# Mutating a minibinder against a Uma2 family endonuclease

The target was a Uma2 family endonuclease from Cytophagales, or possibly one domain of it.

Target sequence: METIVLKDRVTKKMTDEEFLWFCLENKDLRIERNSNLEVLIMSPVTSLSGFWNMEVSRQLANWAVEQKKGIAFDSSTGFTLPDRSVLSPDASWVSKTKWRSLSEEDQNKFAPICPEFVIEIKSKSDSLQDLQAKMKTWIDNGAQLAWLIDPFQKKSFIYKSNRETIEIEGFDKKLKGEGLVEGFVLDLNLIKL

Starting binder sequence: MDIEEILSELLIEIFRANYKVEKEIEKQGDSNDSSRELIKIRRIYKRLTKILIKLLFEVKRNS

Here is the predicted structure of the unmutated complex.
């Protein structure tokens, strides 16, 4: 799977409204913007990645509905971060306090917030090193907890706001939220096939 | 410029032109003659956008 990078020489002049419109006109593609205002265009995910994304999002959303403290979002959701990037995590959680501070207009765009919690799931075509850099970008932009799940190596990487990274091996385990998402438990056994 | 850069610039130019056409359609309301021609132009730009994205992927795959 290839990634097209549109260089900042032409893309830096796009307004946020124009970028949103570009994404809406190309809904069959995954489109992000990095902090250099380059636009990344990626092909759709595989069916296996779709299953992983759905199961992780299901567990997070079920917990979020029961706890009533935040809102879960799926992989189709883009967020405009403080560094002006627009990124789409595979799953995310935003506190109701942060979500409700947004106007309705901002809620109907790539909301100008960083989720407090994000989950990224490695696909076969992803570079682990690139995803690890993306996890640091999440933390640098305000995420308090970020999980990188590698279903191929059966490893998980926990990124914390103090810049600590914890590696957990095996999918016979559960990942446990902390801080704002304390009480969330992701059962890695359920994403095995 | 290499071919990937040329196609990227064309893609953004076509997109920005299409954005302007869309905004003009929104201004004209129910004018059938003016809107009909703008809608034809919008359709062409949307097709060109899809072609350019496909070409960019082909160039990337073959590099």
């Amino acid at each position: 799977m290839e990634t097209i990078v549109l260089k900042d020489r032409v893309t830096k002049k796009m307004t946020d409204e124009e970028f949103l419109w570009f994404c809406l006109e190309n809904k069959d593609l995954r489109i992000e913007r990095n902090s250099n205002l380059e636009v990344l265009i990626m092909s759709p995910v595989t069916s296996l990645s779709g299953f992983w994304n759905m199961e992780v999002s299901r567990q997070l959303a079920n917990w979020a509905v029961e706890q009533k403290k935040g809102i879960a979002f799926d992989s189709s959701t883009g967020f405009t971060l403080p560094d002006r990037s627009v990124l789409s995590p595979d799953a995310s959680w935003v506190s109701k306090t942060k979500w409700r501070s947004l106007s309705e207009e901002d809620q109907n765009k790539f909301a100008p917030i960083c989720p407090e919690f994000v989950i990224e799931i490695k696909s076969k075509s992803d570079s682990l090193q690139d995803l690890q850099a993306k996890m640091k970008t999440w933390i640098d932009n305000g995420a308090q907890l970020a999980w990188l799940i590698d279903p191929f190596q059966k490893k998980s990487f926990i990124y914390k706001s103090n810049r600590e990274t914890i590696e957990i091996e095996g999918f016979d385990k559960k990942l446990k939220g902390e801080g704002l998402v304390e009480g969330f438990v992701l059962d890695l056994n359920l994403i095995k096939l | 410029m290499d071919i990937e850069e040329i196609l990227s610039e064309l893609l953004i130019e076509i997109f920005r032109a299409n954005y302007k056409v869309e905004k003009e359609i929104e201004k004209q309301g129910d004018s059938n003659d003016s809107s009909r021609e703008l809608i034809k132009i919008r359709r062409i730009y949307k097709r060109l956008t899809k072609i350019l994205i496909k070409l960019l992927f082909e160039v990337k795959r073959n590099s």

All structures and outcomes below were computed rather than measured, and real binding may differ.

## Trial 1: p.Ser8Met/p.Ile53Leu/p.Leu56Tyr/p.Lys60Arg

In the binder's first helix, Ser8 grazed target Leu6. In its second, Ile53, Leu56 and Lys60 rested against target Leu29, Ile4 and Glu2, respectively. With these mutations, predicted binding deteriorated sharply versus the starting design. The variant could not be placed reliably on the target, so no contacts were available to explain the loss.

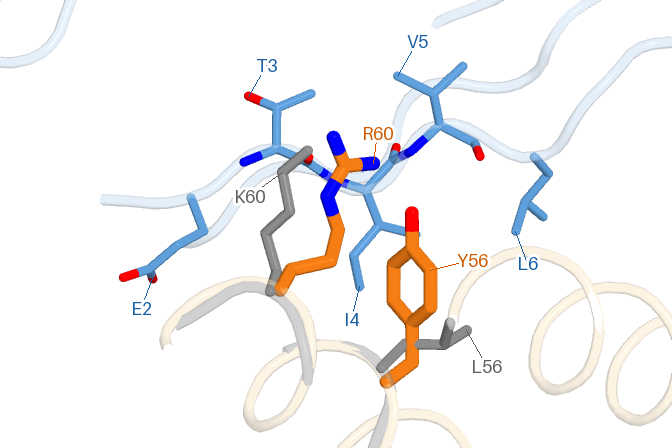
Mutations p.Lys60Arg/p.Leu56Tyr, laid onto the earlier pose near target Glu2, Ile4 and Leu6, with old side chains gray, new ones orange and target residues blue. Dashes in these pictures mark polar contacts in a single prediction; the text follows the consensus of the predictions, so the two can differ.

## Trial 2: p.Glu4Phe/p.Ile6Lys/p.Ser8Thr/p.Tyr19Phe

Binder Glu4 and Ile6 had no lasting partners, and Ser8 skimmed target Leu6. Binder Tyr19, farther along the first helix, hydrogen-bonded to target Glu17 and lay against Glu18 and Trp21. The predicted binding verdict was neutral, and the starting design was kept. Binder Phe4 brushed target Ile4 and Val5, Thr8 settled against target Leu6, and Lys6 stayed free. Binder Phe19 still covered its patch, suggesting that the ring mattered more than the hydroxyl.

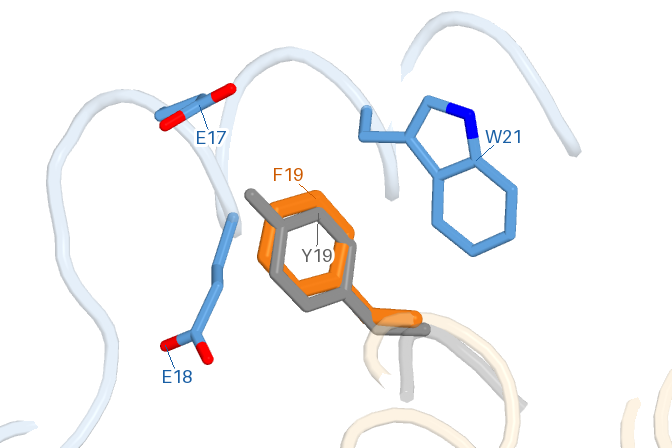
Mutation p.Tyr19Phe beside target Glu17, Glu18 and Trp21.

## Trial 3: p.Ile12Leu/p.Tyr19Phe

Binder Ile12 sat against target Leu6 and Val10, while Tyr19 offered its hydroxyl to target Glu17. The variant was predicted to perform on par with the starting design and was not adopted. Binder Leu12 kept target Leu6 but exchanged Val10 for Asp8, and Phe19 again gave up the hydrogen bond. Both mutations conserved size and hydrophobic surface, which probably made them tolerable.

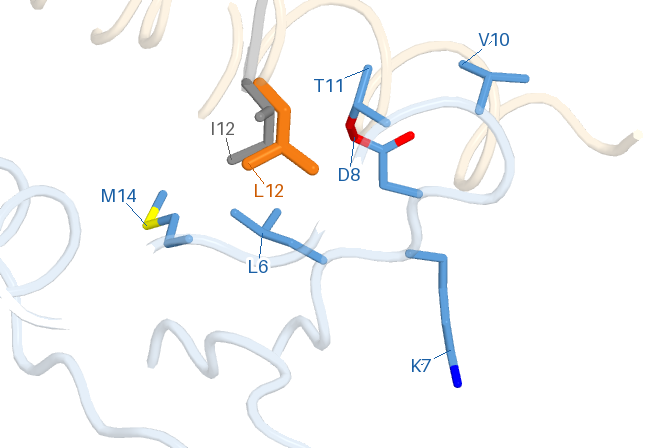
Mutation p.Ile12Leu near target Leu6, Asp8 and Val10.

## Trial 4: p.Phe15Tyr/p.Arg61Gln

Binder Phe15, midway along the first helix, nestled among target Met14, Glu18, Trp21 and Phe22. Binder Arg61 leaned on target Glu2. Here, predicted binding deteriorated versus the starting design. Binder Tyr15 retained those neighbors and added hydrogen bonds to the backbone of target Glu18 and Phe22, while Gln61 only grazed target Glu2. Burying a hydroxyl may have cost more than those bonds returned, or removing a positive charge beside a glutamate may have hurt.

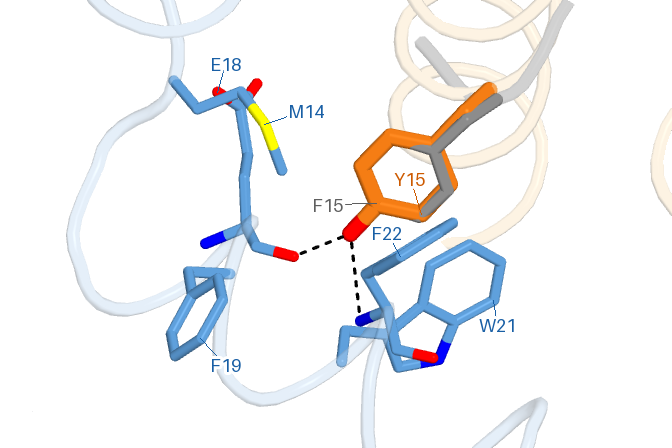
Mutation p.Phe15Tyr among target Met14, Glu18, Trp21 and Phe22.

## Trial 5: p.Glu22Lys/p.Lys50Leu

Binder Glu22 lay against target Trp21. From the second helix, binder Lys50 hydrogen-bonded to target Asn26 and the backbone of Glu25, and formed a salt bridge with Asp28. The computed binding verdict was neutral, leaving the starting design in place. Binder Lys22 still met target Trp21, but Leu50 had no stable partner. The lysine's network was apparently dispensable, perhaps offset by a new salt bridge from binder Glu5 to target Arg9.

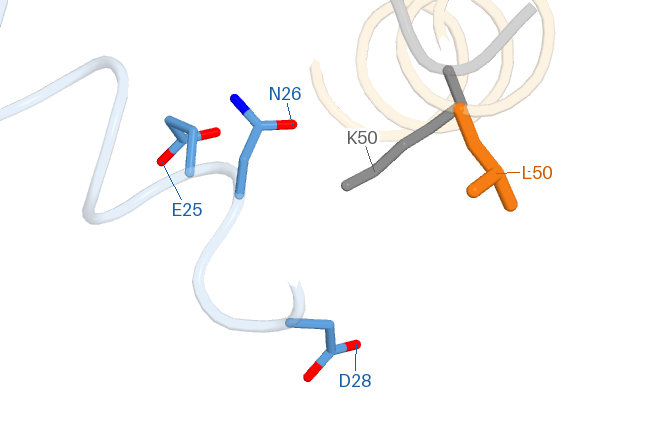
Mutation p.Lys50Leu opposite target Glu25, Asn26 and Asp28.

## Trial 6: p.Met1Glu/p.Phe57Pro

Binder Met1 brushed target Arg9, while Phe57, late in the second helix, spread across target Glu2, Ile4, Ile41, Met42 and Ser43. The variant was predicted to perform far worse than the starting design. Binder Glu1 found no partner, and Pro57 reached only target Met1 and Ile4. Proline lacks the amide hydrogen that a helix needs, so distortion may have compounded the lost packing.

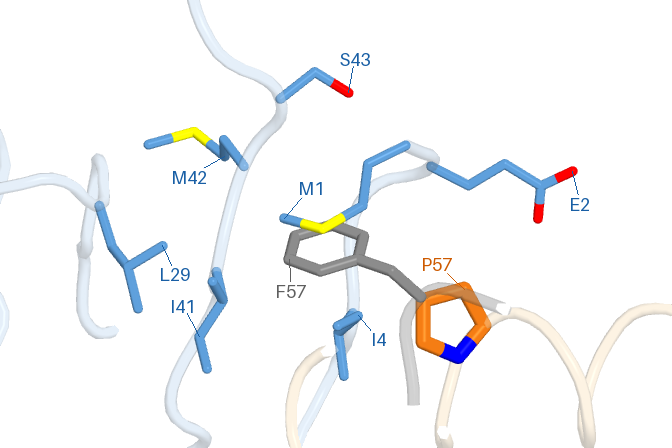
Mutation p.Phe57Pro near target Met1, Ile4 and Ile41.

## Trial 7: p.Glu9Asn/p.Leu11Ala/p.Lys23Arg/p.Leu56Met

Binder Glu9 and Lys23 formed salt bridges with target Arg9 and Glu17, while binder Leu11 and Leu56 covered target Leu6 and Ile4. With this set, modelled binding deteriorated versus the starting design. Both bridges vanished and binder Ala11 lost touch with the target, although Met56 reached target Ile4 and Leu6. The losses along the first helix plausibly outweighed that gain.

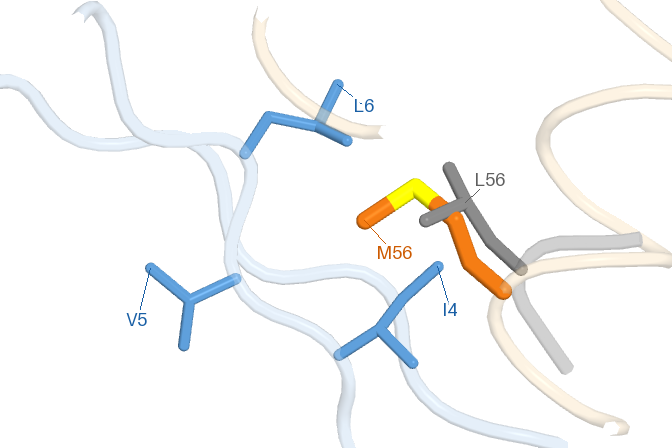
Mutation p.Leu56Met beside target Ile4, Val5 and Leu6.

## Trial 8: p.Leu11Val/p.Tyr19Phe/p.Glu22Asp/p.Lys60Phe

Binder Leu11 met target Leu6, binder Tyr19 and Glu22 adjoined target Trp21, and binder Lys60 met target Glu2. The predicted binding verdict was unfavorable, so the starting design remained the best design so far. All these contacts survived, with binder Val11 also reaching target Phe22 and Asp22 hydrogen-bonding to target Trp21. Elsewhere, however, binder Glu9 lost its bridge to target Arg9. Valine and aspartate suit helices less well than the residues they replaced, which may have contributed.

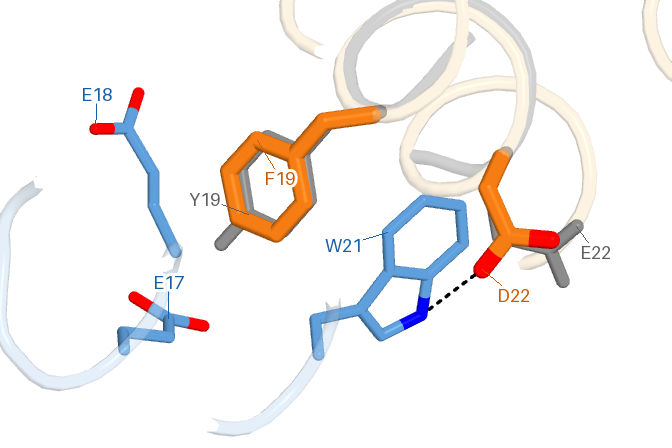
Mutations p.Tyr19Phe/p.Glu22Asp beside target Glu17, Glu18 and Trp21.

## Trial 9: p.Phe15Asn/p.Glu22Gln

Binder Phe15 lay against the target helix carrying Glu18, Trp21 and Phe22, and binder Glu22 touched that tryptophan. The variant was predicted to perform better than the starting design and became the best design so far. Binder Asn15 hydrogen-bonded to the backbone of target Glu18 and still touched Phe22, while Gln22 stayed on target Trp21. A compact amide may have let the helices seat better, and removing a negative charge may have suited this acidic surface. Neither mutation was tested alone.

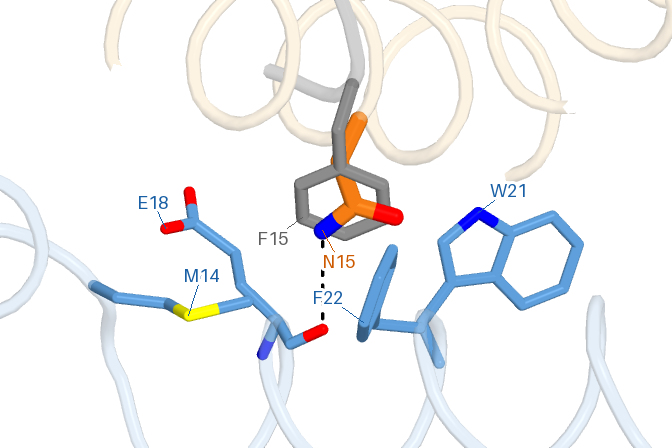
Mutation p.Phe15Asn near target Met14, Glu18, Trp21 and Phe22.

## Trial 10: p.Asn15Phe/p.Lys46Leu

Binder Asn15 held its backbone hydrogen bond to target Glu18, and Lys46, in the second helix, skimmed target Glu25. With this pair, predicted binding deteriorated versus the best design so far. Binder Phe15 recovered its broad packing, but Arg16 lost a hydrogen bond to the backbone of target Lys13. This supported a preference for asparagine at position 15, although placing binder Leu46 against the charged target Glu25 could also have been responsible.

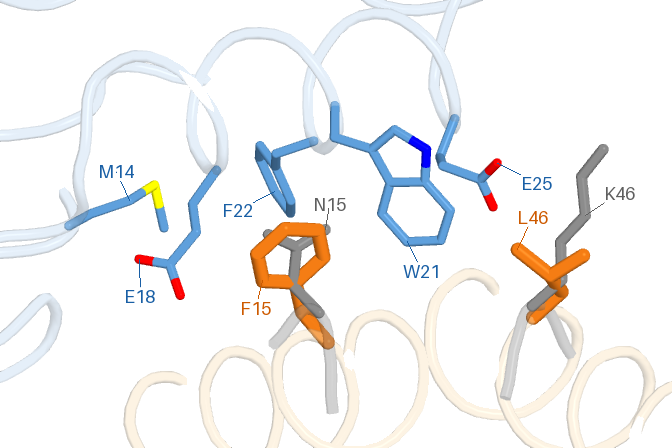
Mutations p.Asn15Phe/p.Lys46Leu near target Glu18, Phe22 and Glu25.

## Trial 11: p.Tyr19Arg/p.Phe57Asn

Binder Tyr19 rested on target Glu18 and Trp21, and binder Phe57 on target Glu2, Ile4 and Ile41. The computed binding verdict was neutral, and the trial 9 design was kept. Binder Arg19 preserved the packing and added a salt bridge to target Glu17. Binder Asn57 left the isoleucines, touching target Met1 and hydrogen-bonding to the backbone of Glu2. These polar gains may have compensated for the missing ring.

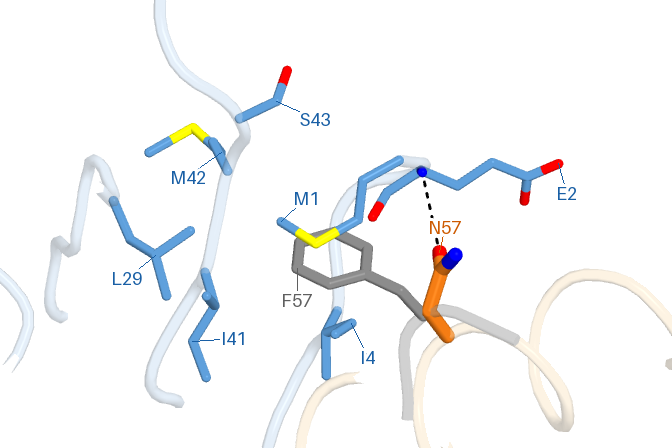
Mutation p.Phe57Asn near target Met1, Glu2, Ile4 and Ile41.

## Trial 12: p.Leu11Met/p.Arg42Leu/p.Thr49His/p.Leu56Phe

Binder Leu11 and Leu56 touched target Phe22 and Ile4. In the second helix, binder Arg42 lay on target Trp21 and paired with Glu25, while Thr49 grazed target Phe22 and Asn26. The variant was predicted to perform far worse than the best design so far. Binder Met11 and Phe56 gained target Leu6, and His49 hydrogen-bonded to target Asn26, but Leu42 made no contact. Binder Ile53 also left target Phe22, suggesting that the bulkier side chains displaced existing packing.

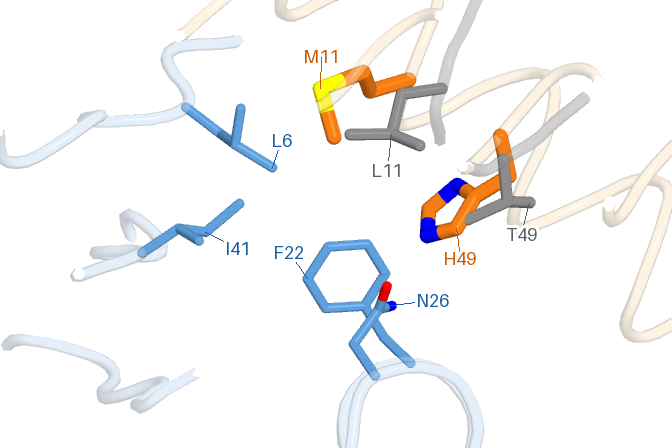
Mutations p.Leu11Met/p.Thr49His near target Leu6, Phe22 and Asn26.

## Trial 13: p.Ile53Val/p.Phe57Lys

Binder Ile53 spanned target Phe22 and Leu29, while Phe57, a helical turn away, covered target Glu2, Ile4 and Ile41. With both replaced, predicted binding deteriorated greatly versus the best design so far. Binder Val53 kept only target Leu29, and Lys57 only target Ile4. Shortening one side chain and charging the other probably left this hydrophobic patch poorly covered.

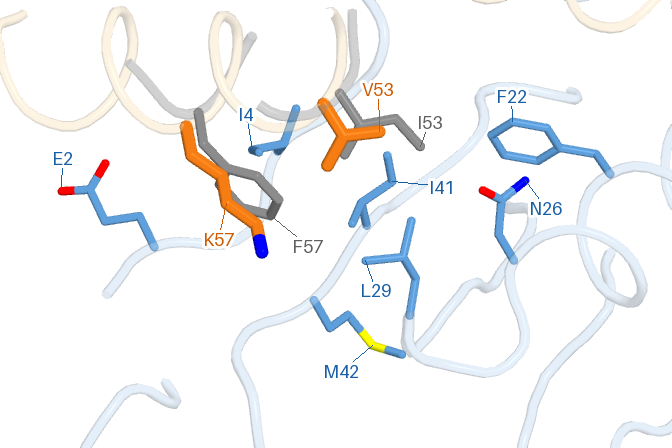
Mutations p.Phe57Lys/p.Ile53Val facing target Ile4, Phe22, Leu29 and Ile41.

## Trial 14: p.Ser8Tyr/p.Leu56Met/p.Phe57Lys/p.Arg61Lys

Binder Ser8 sat against target Val10, binder Leu56 and Phe57 shared target Ile4, and binder Arg61 brushed target Glu2. The predicted binding verdict was strongly unfavorable relative to the best design so far. Binder Tyr8 moved to target Val5, Lys57 touched only target Met1, and binder Met56 and Lys61 were left without partners. The second helix appeared to lose its hold on the target's first strand, perhaps pushed away by the bulky tyrosine.

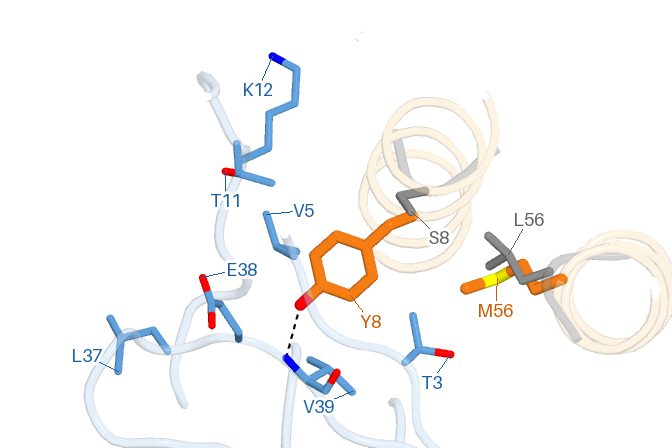
Mutations p.Ser8Tyr/p.Leu56Met with target Thr3, Val5 and Lys12.

## Trial 15: p.Glu9Val/p.Asn18Trp/p.Thr49Tyr/p.Ile53Phe

Binder Glu9 touched target Val10, and binder Asn18 lay on target Trp21 while hydrogen-bonding to Glu25. Binder Thr49 and Ile53 bordered target Phe22. The variant was predicted to perform far worse than the best design so far. Yet binder Val9 added target Asp8, Trp18 lay on target Trp21 and Glu25, Tyr49 hydrogen-bonded to target Asn26, and Phe53 extended to target Ile41. These contacts did not explain the decline, though crowding by the new rings was possible.

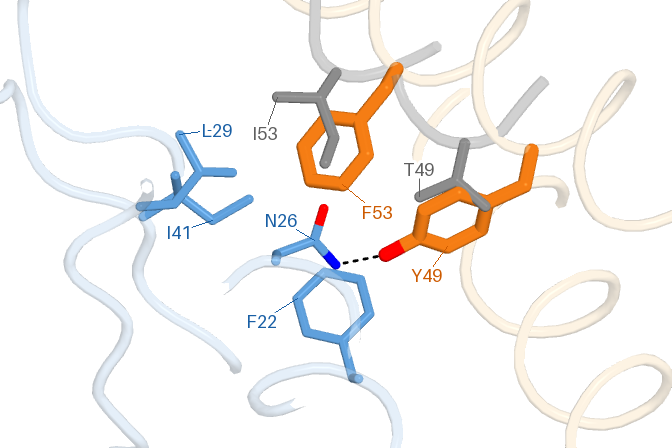
Mutations p.Ile53Phe/p.Thr49Tyr near target Phe22, Asn26, Leu29 and Ile41.

## Trial 16: p.Tyr19Asp/p.Phe57Gln

Binder Tyr19 lay over target Glu18 and Trp21, and binder Phe57 over target Glu2, Ile4 and Ile41. Without the two rings, modelled binding deteriorated steeply versus the best design so far. Binder Asp19 brought a negative charge close to target Glu17, while Gln57 touched only target Met1 and Ile4. Trial 11 had removed the same rings at no apparent cost, so repulsion at position 19 was a plausible cause, along with the absence of a backbone hydrogen bond from position 57.

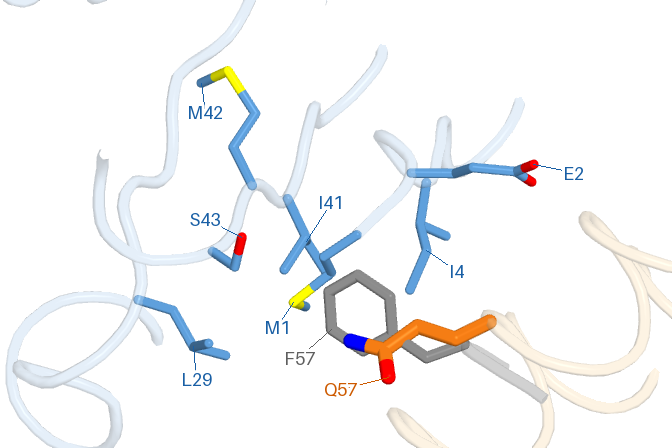
Mutation p.Phe57Gln near target Met1, Ile4 and Ile41.

## Trial 17: p.Glu4Phe/p.Asn18Glu/p.Tyr19Phe/p.Lys60His

Binder Glu4 and Lys60 only skimmed target Val5 and Thr3. Binder Asn18 and Tyr19 both touched target Trp21, with the asparagine also hydrogen-bonding to target Glu25. The predicted binding verdict was favorable, and this variant became the best design so far.

Binder Phe4 lay along target Ile4, Val5 and Leu6, while His60 met target Ile4 and hydrogen-bonded to the backbone of Thr3. Binder Phe19 covered target Glu17, Glu18 and Trp21. Binder Glu18 sat close to the like-charged target Glu25, which now paired with binder Lys46 instead of Arg42. Holding the target's first strand from both helices probably helped, although Phe4 and Phe19 had brought no gain in the setting of trial 2.

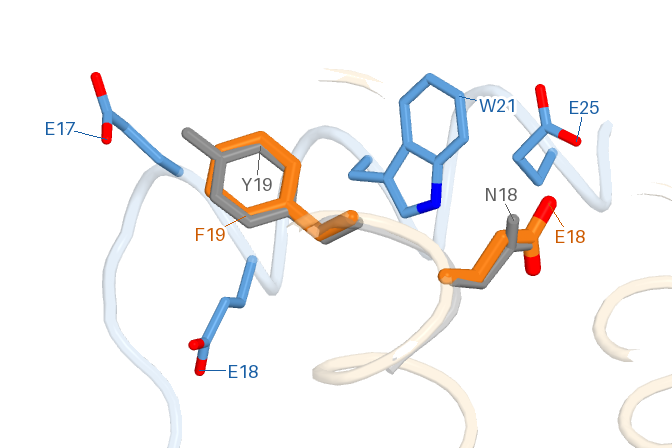
Mutations p.Tyr19Phe/p.Asn18Glu beside target Glu17, Glu18, Trp21 and Glu25.

## Trial 18: p.Leu11Gly/p.Ile12Ala/p.Gln22Asn/p.Ile53Thr

Binder Leu11 and Ile53 met target Phe22, binder Ile12 covered target Val10 and Met14, and binder Gln22 touched target Trp21. The variant was predicted to perform far worse than the best design so far, and no trustworthy bound arrangement emerged. The mutations likely stripped hydrophobic surface from the center of the interface, and glycine may have loosened the first helix.

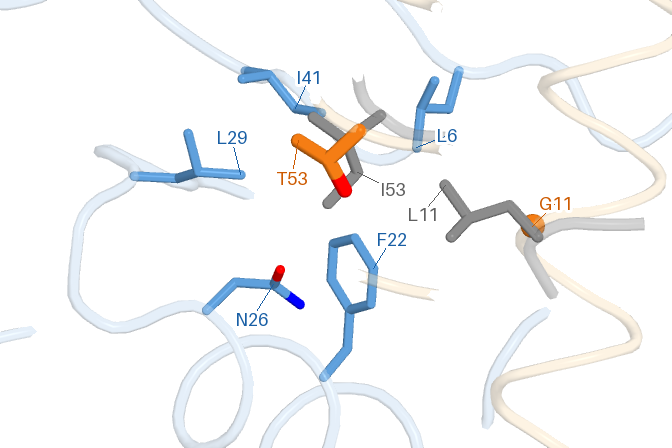
Mutations p.Ile53Thr/p.Leu11Gly near target Leu6, Phe22 and Leu29.

## The best design and the target's preferences

The trial 17 design was the best overall, carrying p.Glu4Phe/p.Phe15Asn/p.Asn18Glu/p.Tyr19Phe/p.Glu22Gln/p.Lys60His. It was predicted to bind far better than the starting design, with a confidently modelled interface.

Final binder sequence: MDIFEILSELLIEINRAEFKVQKEIEKQGDSNDSSRELIKIRRIYKRLTKILIKLLFEVHRNS

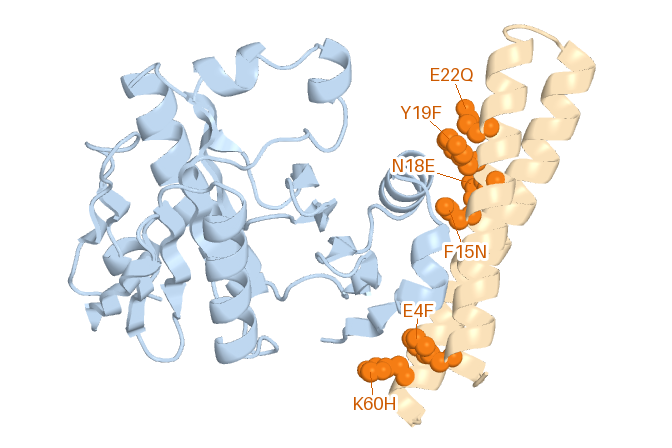
The whole final complex, with the target pale blue, the binder pale orange and side chains that differ from the start shown as orange spheres.

The predictions favored medium-sized aliphatic side chains at binder positions 11, 12, 53 and 56, covering target Val10, Met14, Phe22, Leu29 and Ile4. Every variant that altered position 11, 53 or 56 fared worse, though always with other mutations present. Around the target's first strand, the predictions favored binder Phe4, Phe57 and His60, with asparagine tolerated at 57 alongside Arg19.

Facing the target's acidic helix, they favored a small amide at binder position 15, a neutral Gln22, and a ring or arginine at 19. Binder Glu5 and Glu9 complemented target Arg9 and Lys13, while binder Arg16, Lys46 and Arg61 paired with target glutamates. Binder Lys50 appeared replaceable despite its bonds.

The predictions argued against proline or lysine at binder position 57, aspartate at 19, added bulk around 49 and 53, and shrinking the central hydrophobic residues. On this target, extra contacts alone did not ensure better predicted binding.